# Shaping a nanobody against thioredoxin

A tryptophan sits just ahead of the two cysteines that thioredoxin uses for thiol-disulfide exchange. It is the landmark of the target surface explored here, which also takes in neighbouring helices and strands.

Thioredoxin target: MESAESFRETVASNDRVVVDYFADWCGPCEQQTPILEELAGTVDAPVLGVDTDEHNDLAAEAGVRSIPTVAVYHDGEEVERFVGVTGADEIRAALA

Starting nanobody: QVQLQESGGGLVQAGGSLRLSCAASGSTSNIYRMGWYRQAPGKEREFVATISRGGSANYADSVKGRFTISRDNAKNTVYLQMNSLKPEDTAVYYCAVRESTGGLFSYRFDYWGQGTQVTVSS

Structure prediction before any mutation:
């Protein structure tokens, strides 16, 4: 995944996608990382990361106002959003 | 293409130490996050530790305080120093790398090594 366009195509073309919006200065975002690394190893859905400082366009398009934010997409449409550090079980439930 | 080669596994007594190494070769310019996972017989592969290009490290709770991950960016090599080893640390340890371009990435690791066996006897 190499560009904002490629990211948008991935979200649009998969049945289920998880997206994590983060930044390097965000302490709580570091707590989210190992949860997402575990999740990515156990689910079939793409689990993607977006650095909001490098891709403020994608963050703005998603309406992300605070980080970390985890958004869950079904068939290209956001169905659920979690603000703050979120456990793997909650994200798995949203993927169902 | 990235190829990964683990080394440093072996048999060690409980309480002992081992240092694992993993060298990445091939097209290494976009390697962002390197890490270690492990799989014990009959269990699912589990997270151990990861480290970013900038040195930011994360650890599984079961290894915090005992294991230290580090990397040498010039050699594209990641290390896992394992201290105070316990029999439950027995597993095949896999090296993994994740690529990133421009702050976009997948949390799935793109490349995996073949694994190195660590056996901790009591």
């Amino acid at each position: 995944m190499e560009s904002a366009e490629s990211f948008r195509e991935t979200v649009a073309s998969n049945d289920r996608v998880v997206v994590d919006y983060f930044a390097d200065w965000c302490g709580p975002c570091e707590q989210q990382t190992p949860i997402l690394e575990e999740l990515a190893g156990t689910v079939d859905a793409p689990v993607l990361g977006v650095d909001t400082d490098e891709h403020n366009d994608l963050a703005a398009e998603a309406g992300v106002r605070s980080i970390p934010t985890v958004a869950v997409y079904h068939d290209g449409e956001e169905v659920e959003r979690f603000v703050g550090v979120t456990g793997a079980d909650e994200i798995r439930a949203a993927l169902a | 293409q990235v190829q990964l080669q683990e080394s440093g596994g072996g048999l060690v007594q409980a309480g002992g130490s081992l240092r694992l190494s993993c060298a990445a070769s091939g097209s290494t310019s976009n390697i962002y996050r390197m890490g270690w996972y492990r799989q014990a017989p009959g269990k699912e592969r589990e997270f151990v530790a990861t480290i970013s290009r900038g040195g930011s490290a994360n650890y599984a709770d079961s290894v915090k305080g005992r294991f230290t991950i580090s990397r040498d960016n010039a050699k594209n090599t990641v290390y896992l120093q394992m201290n105070s080893l316990k029999p439950e640390d027995t597993a095949v340890y896999y090296c993994a790398v994740r690529e990133s371009t421009g702050g976009l990435f997948s949390y799935r690791f793109d490349y995996w090594g073949q694994g190195t066996q660590v056996t901790v006897s009591s």

Every structure and binding effect described here is predicted by computer, and none is measured. Residues are numbered sequentially along each chain, without an antibody numbering scheme. Each step alters the incumbent, meaning the best nanobody so far. The starting design has no reliably modelled position on the target.

## The three binding loops

Step 1. What does S to K at position 56, in CDR2, do? The serine has no contacts that can be assigned.

Prediction: Affinity is expected to stay about the same, and the start remains the incumbent. The complex is still too uncertain to interpret.

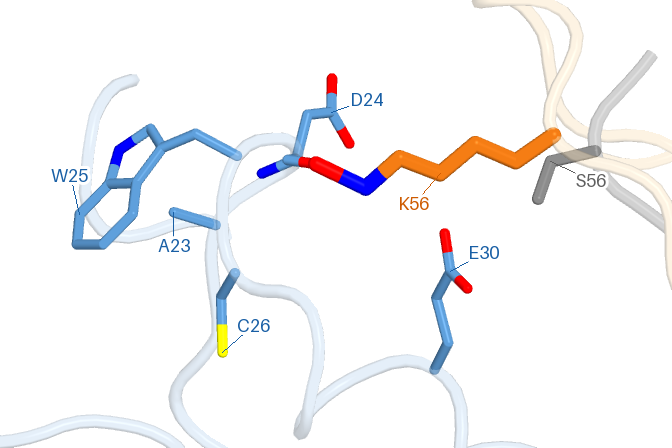
S to K at position 56, with the old side chain gray, the new one orange, and target residues including D24, W25 and E30 blue. Here and below, any dashes link polar atoms that lie close in one sampled model; the discussion ignores those that don't recur across predictions.

Step 2. What about G to N at position 103, in CDR3, where the glycine's partners are likewise unknown?

Prediction: The change is expected to reduce affinity and is dropped. With neither version reliably placed, contacts cannot say why.

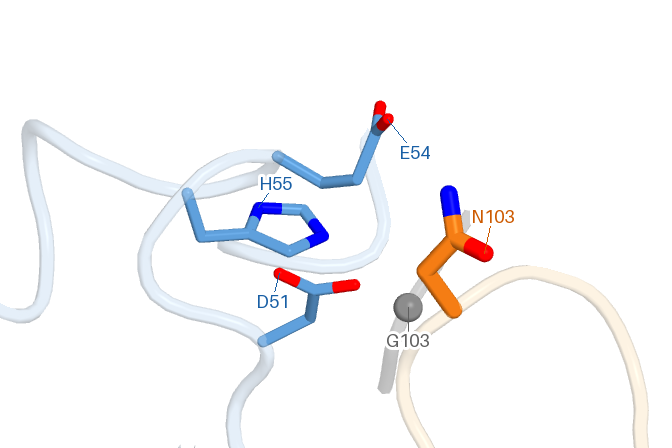
G to N at position 103, with target D51, E54 and H55.

Step 3. What follows from pairing Y to H at position 32, in CDR1, with S to N at position 52, in CDR2? Neither old residue has assignable contacts.

Prediction: Together they are expected to enhance affinity, and both are carried forward. The nanobody now has a defined modelled position, yet neither new residue steadily touches the target. Contacts do not explain the gain, and neither change can be credited alone.

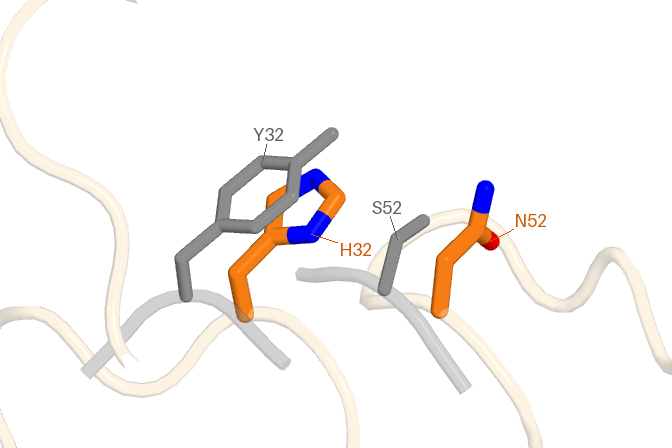
Y to H at position 32 and S to N at position 52, with no target residue near enough to draw.

## The helix around target E37 and its neighbouring strand

Step 4. Binder Y107, in CDR3, hydrogen-bonds to target D20 and lies against D20, T33, L36, E37, V47, L48 and G49. Its backbone pairs with that of V47. How does Y to W at position 107 fare?

Prediction: Tryptophan is expected to reduce affinity, so tyrosine stays. The complex can no longer be modelled with confidence, perhaps because the larger ring fits poorly between helix and strand.

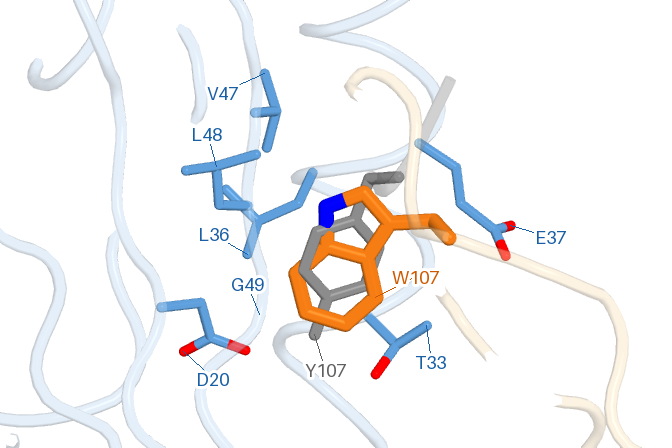
Y to W at position 107, with target residues including D20, T33, L36 and V47.

Step 5. Binder R33, in CDR1, forms salt bridges with target E30 and E37 and rests against T33. What does R to Y at position 33 do?

Prediction: Reduced affinity is expected, and the incumbent stands. The nanobody's placement becomes uncertain. A likely reason is that neutral tyrosine cannot replace a positive charge between acidic side chains.

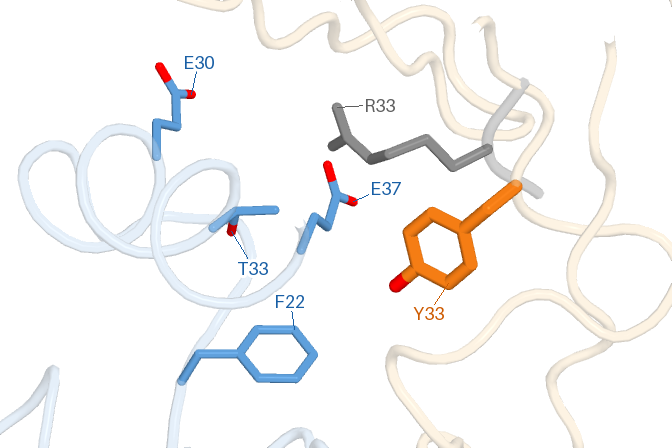
R to Y at position 33, with target F22, E30, T33 and E37.

Step 6. What about Y to L at position 107, replacing the ring that reaches target D20 between helix and strand?

Prediction: Leucine is expected to reduce affinity and is not kept. No dependable arrangement emerges, suggesting that hydrophobicity without tyrosine's shape is insufficient.

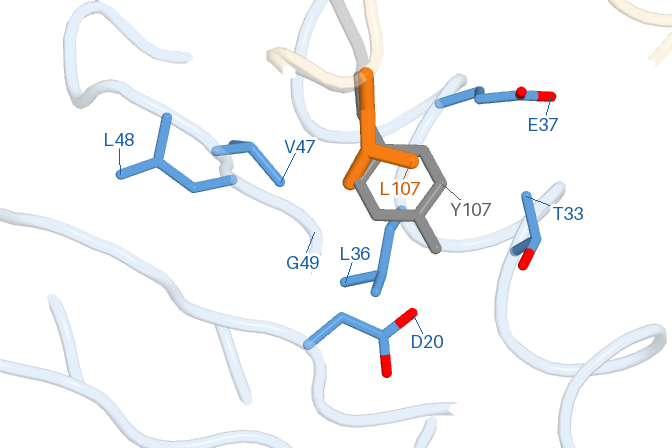
Y to L at position 107, with target residues including D20, L36, E37 and V47.

Step 7. Binder R108, in CDR3, leans on target A40. What happens with R to P at position 108?

Prediction: This change is expected to enhance affinity and joins the incumbent. Proline keeps the A40 contact. Elsewhere, binder H32 now touches target F22 and hydrogen-bonds to D24, while binder R33 gains a hydrogen bond to target T33. Binder N58 leaves target P34, and binder Y107 loses its packing against target D20 and G49, though it keeps the D20 hydrogen bond. Proline restricts the backbone, so it may hold CDR3 in a shape that suits the site.

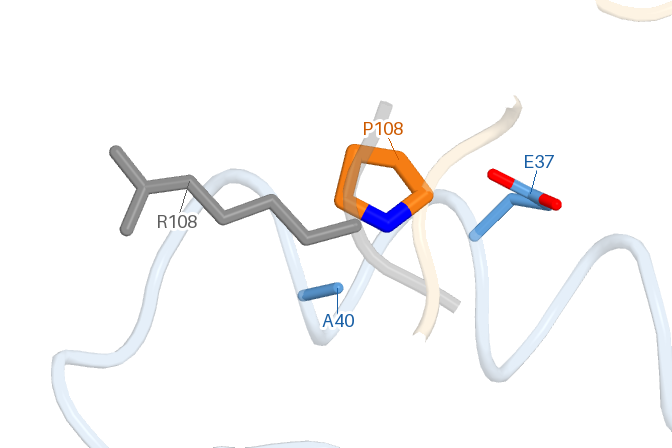
R to P at position 108, with target E37 and A40.

Step 8. Beside that proline, binder Y107 bonds to target D20 and touches T33, L36, E37, V47 and L48. What does Y to W at position 107 do in this setting?

Prediction: It is expected to reduce affinity sharply, and tyrosine is retained. Tryptophan keeps the backbone bond to target V47 and most of the packing, but loses D20 and E37. Poor fit again seems likely.

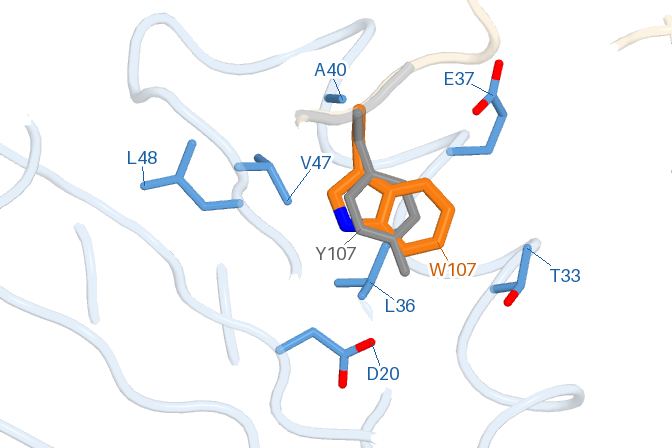
Y to W at position 107, with target residues including D20, E37, V47 and L48.

Step 9. Binder N58, in CDR2, sits against target E30 and Q31. How does N to Y at position 58 compare?

Prediction: Little change in affinity is expected, so asparagine stays. The ring keeps those contacts and also reaches target P34, a reminder that extra contact need not bring a gain.

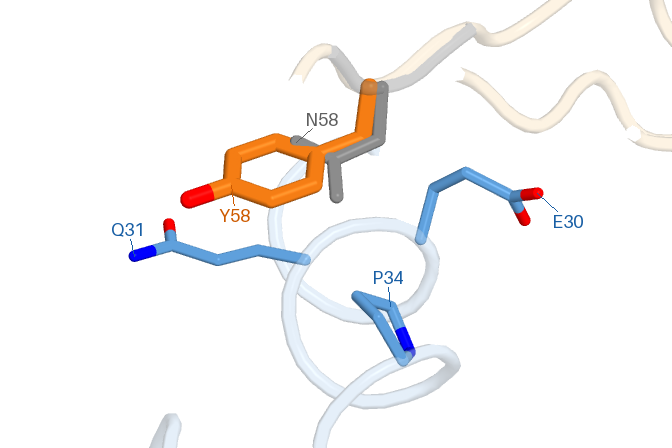
N to Y at position 58, with target E30, Q31 and P34.

Step 10. With binder Y107 still bonded to target D20 and lodged against L36 and V47, what does Y to H at position 107 bring?

Prediction: A large reduction in affinity is expected, and the change is discarded. The model no longer settles on a binding mode. The smaller, more polar ring probably fills this space less well.

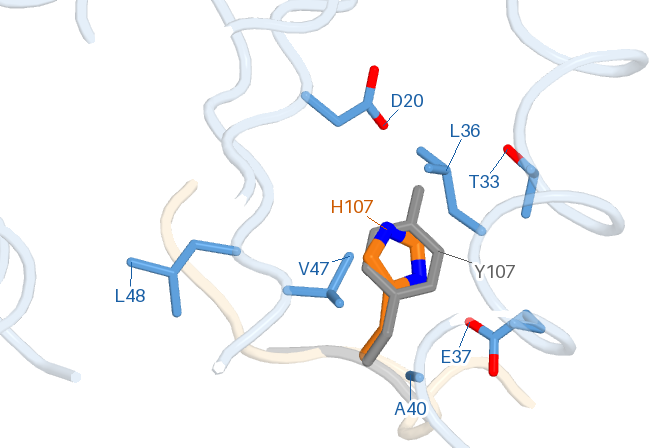
Y to H at position 107, with target residues including D20, T33, L36 and V47.

## The target's N-terminus and the strand around G49

Step 11. Binder L104, in CDR3, nestles among target M1, S3, V50 and H55. What is the effect of L to V at position 104?

Prediction: Valine is expected to reduce affinity, leaving the incumbent in place. It touches target E2, S3 and H55 but misses M1 and V50, plausibly because it is shorter.

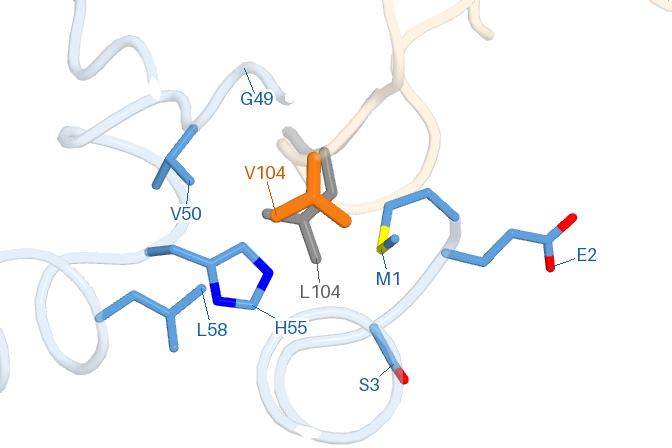
L to V at position 104, with target residues including M1, S3, V50 and H55.

Step 12. Binder F105, in CDR3, lies against target F22 and G49 and pairs backbones with G49. What comes of F to E at position 105?

Prediction: Enhanced affinity is expected, and glutamate is carried forward. It keeps the same contacts, so an aromatic ring appears unnecessary here. Meanwhile binder Y107 loses its hydrogen bond to target D20 and its contact with L48, suggesting that tyrosine's value goes beyond that bond. The contacts leave the gain unexplained.

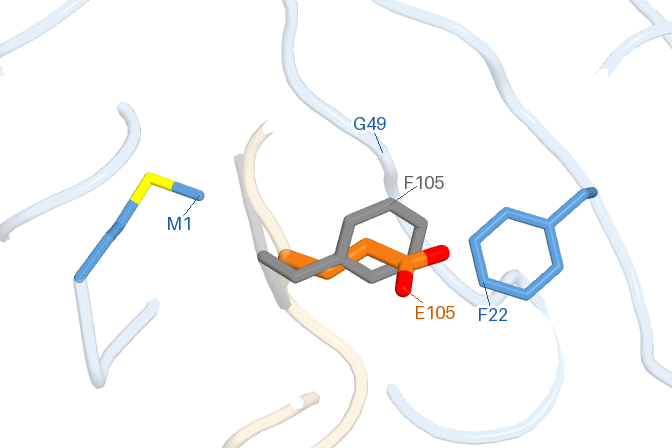
F to E at position 105, with target M1, F22 and G49.

Step 13. Binder N58 touches target E30 and Q31, while binder G103 pairs backbones with target D51. What if N to T at position 58 accompanies G to Y at position 103?

Prediction: The pair is expected to reduce affinity greatly, and neither is kept. Binder T58 only grazes target W25 and D53, and binder Y103 meets target L48 instead of D51, implying a shifted binding mode. A bulky side chain may disrupt the loop at 103, consistent with step 2, but the two changes are not separated here.

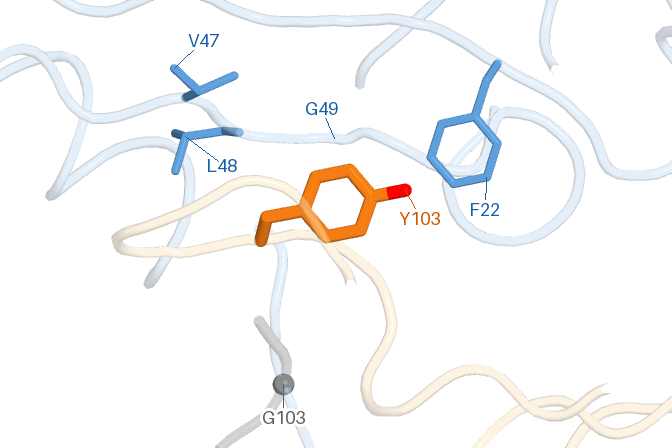
G to Y at position 103, with the old binder overlaid on the new pose and target F22, V47, L48 and G49.

## From the active-site loop back along the helix

Step 14. Binder S56 hydrogen-bonds to the backbone of target D24. What does S to T at position 56 do?

Prediction: Threonine is expected to enhance affinity and enters the incumbent. It preserves the bond and adds contact with target E30, probably because it offers the same hydroxyl plus a methyl group.

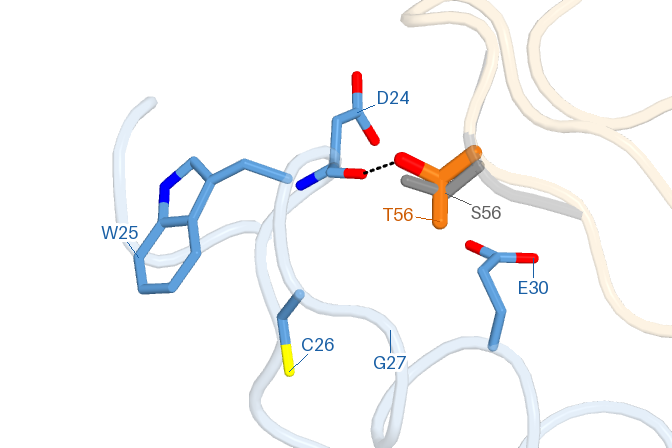
S to T at position 56, with target D24, W25, C26, G27 and E30.

Step 15. Binder F109, in CDR3, rests on target E37 and hydrogen-bonds to it through its own backbone. How does F to M at position 109 fare?

Prediction: Expected affinity is essentially unchanged, and phenylalanine remains. Methionine keeps both interactions, and binder Y37 gains contact with target E37. A backbone bond may be fairly indifferent to which side chain accompanies it.

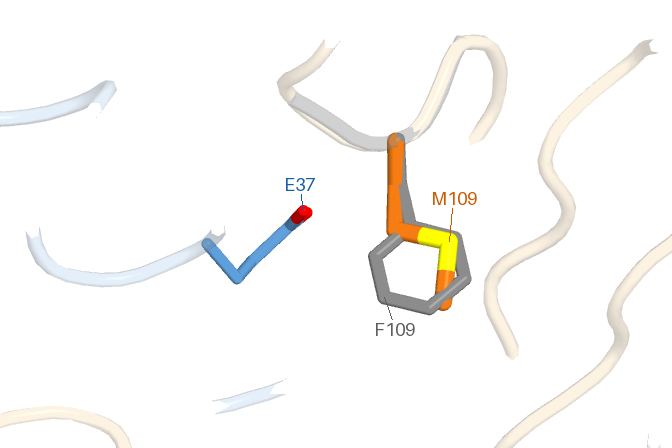
F to M at position 109, with target E37.

Step 16. Binder E105 touches target F22 and G49, and binder Y107 touches target T33, L36, E37 and V47. Both pair with the strand's backbone. What happens with E to I at position 105 plus Y to W at position 107?

Prediction: The combination is expected to reduce affinity severely and is rejected. No trustworthy placement remains. Steps 4 and 8 make tryptophan a plausible cause, though isoleucine's share is unknown.

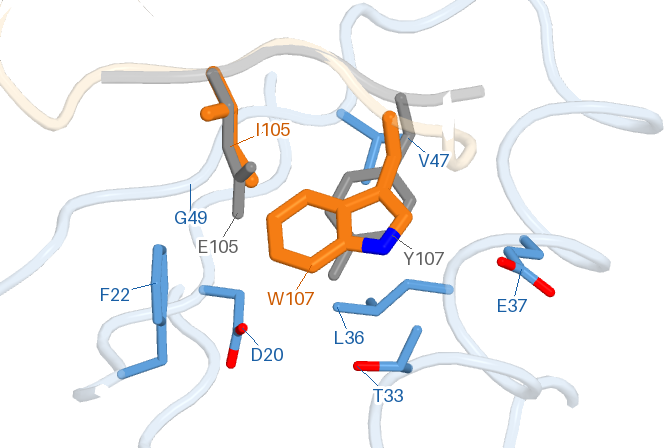
E to I at position 105 and Y to W at position 107, with target residues including F22, L36, V47 and G49.

## The whole interface

The best design is the incumbent from step 14, carrying H32, N52, T56, E105 and P108. Its interface is confidently modelled, and its predicted affinity is far above that of the start.

Best design: QVQLQESGGGLVQAGGSLRLSCAASGSTSNIHRMGWYRQAPGKEREFVATINRGGTANYADSVKGRFTISRDNAKNTVYLQMNSLKPEDTAVYYCAVRESTGGLESYPFDYWGQGTQVTVSS

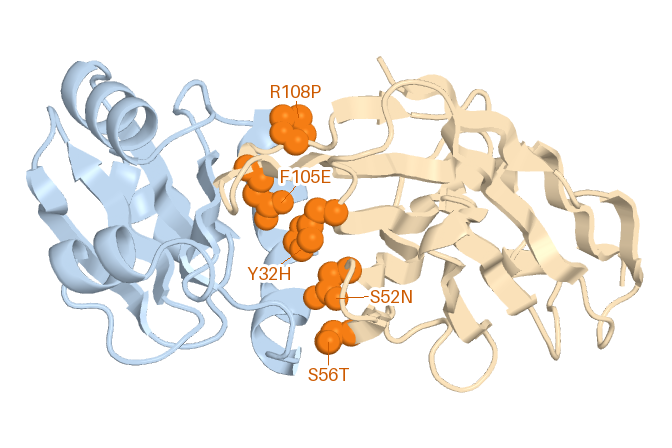
The whole complex, with the target pale blue, the binder pale orange, and side chains that differ from the start as orange spheres.

The predictions favor a CDR3 whose backbone runs along the target's strand, pairing binder positions 103, 105 and 107 with target D51, G49 and V47. They prefer glycine at 103, leucine's reach at 104, glutamate over phenylalanine at 105, tyrosine at 107 and proline at 108. Either phenylalanine or methionine serves at 109.

Against the acidic helix they favor positive charge: in the best design, binder R33 forms a salt bridge with target E30, and binder R98 with target E37. Around target D24 they favor compact hydrogen-bonding side chains, supplied by binder H32, N52 and T56. They argue against tryptophan, leucine or histidine at 107, tyrosine in place of the charge at 33, shortening 104 to valine, and adding bulk at 103.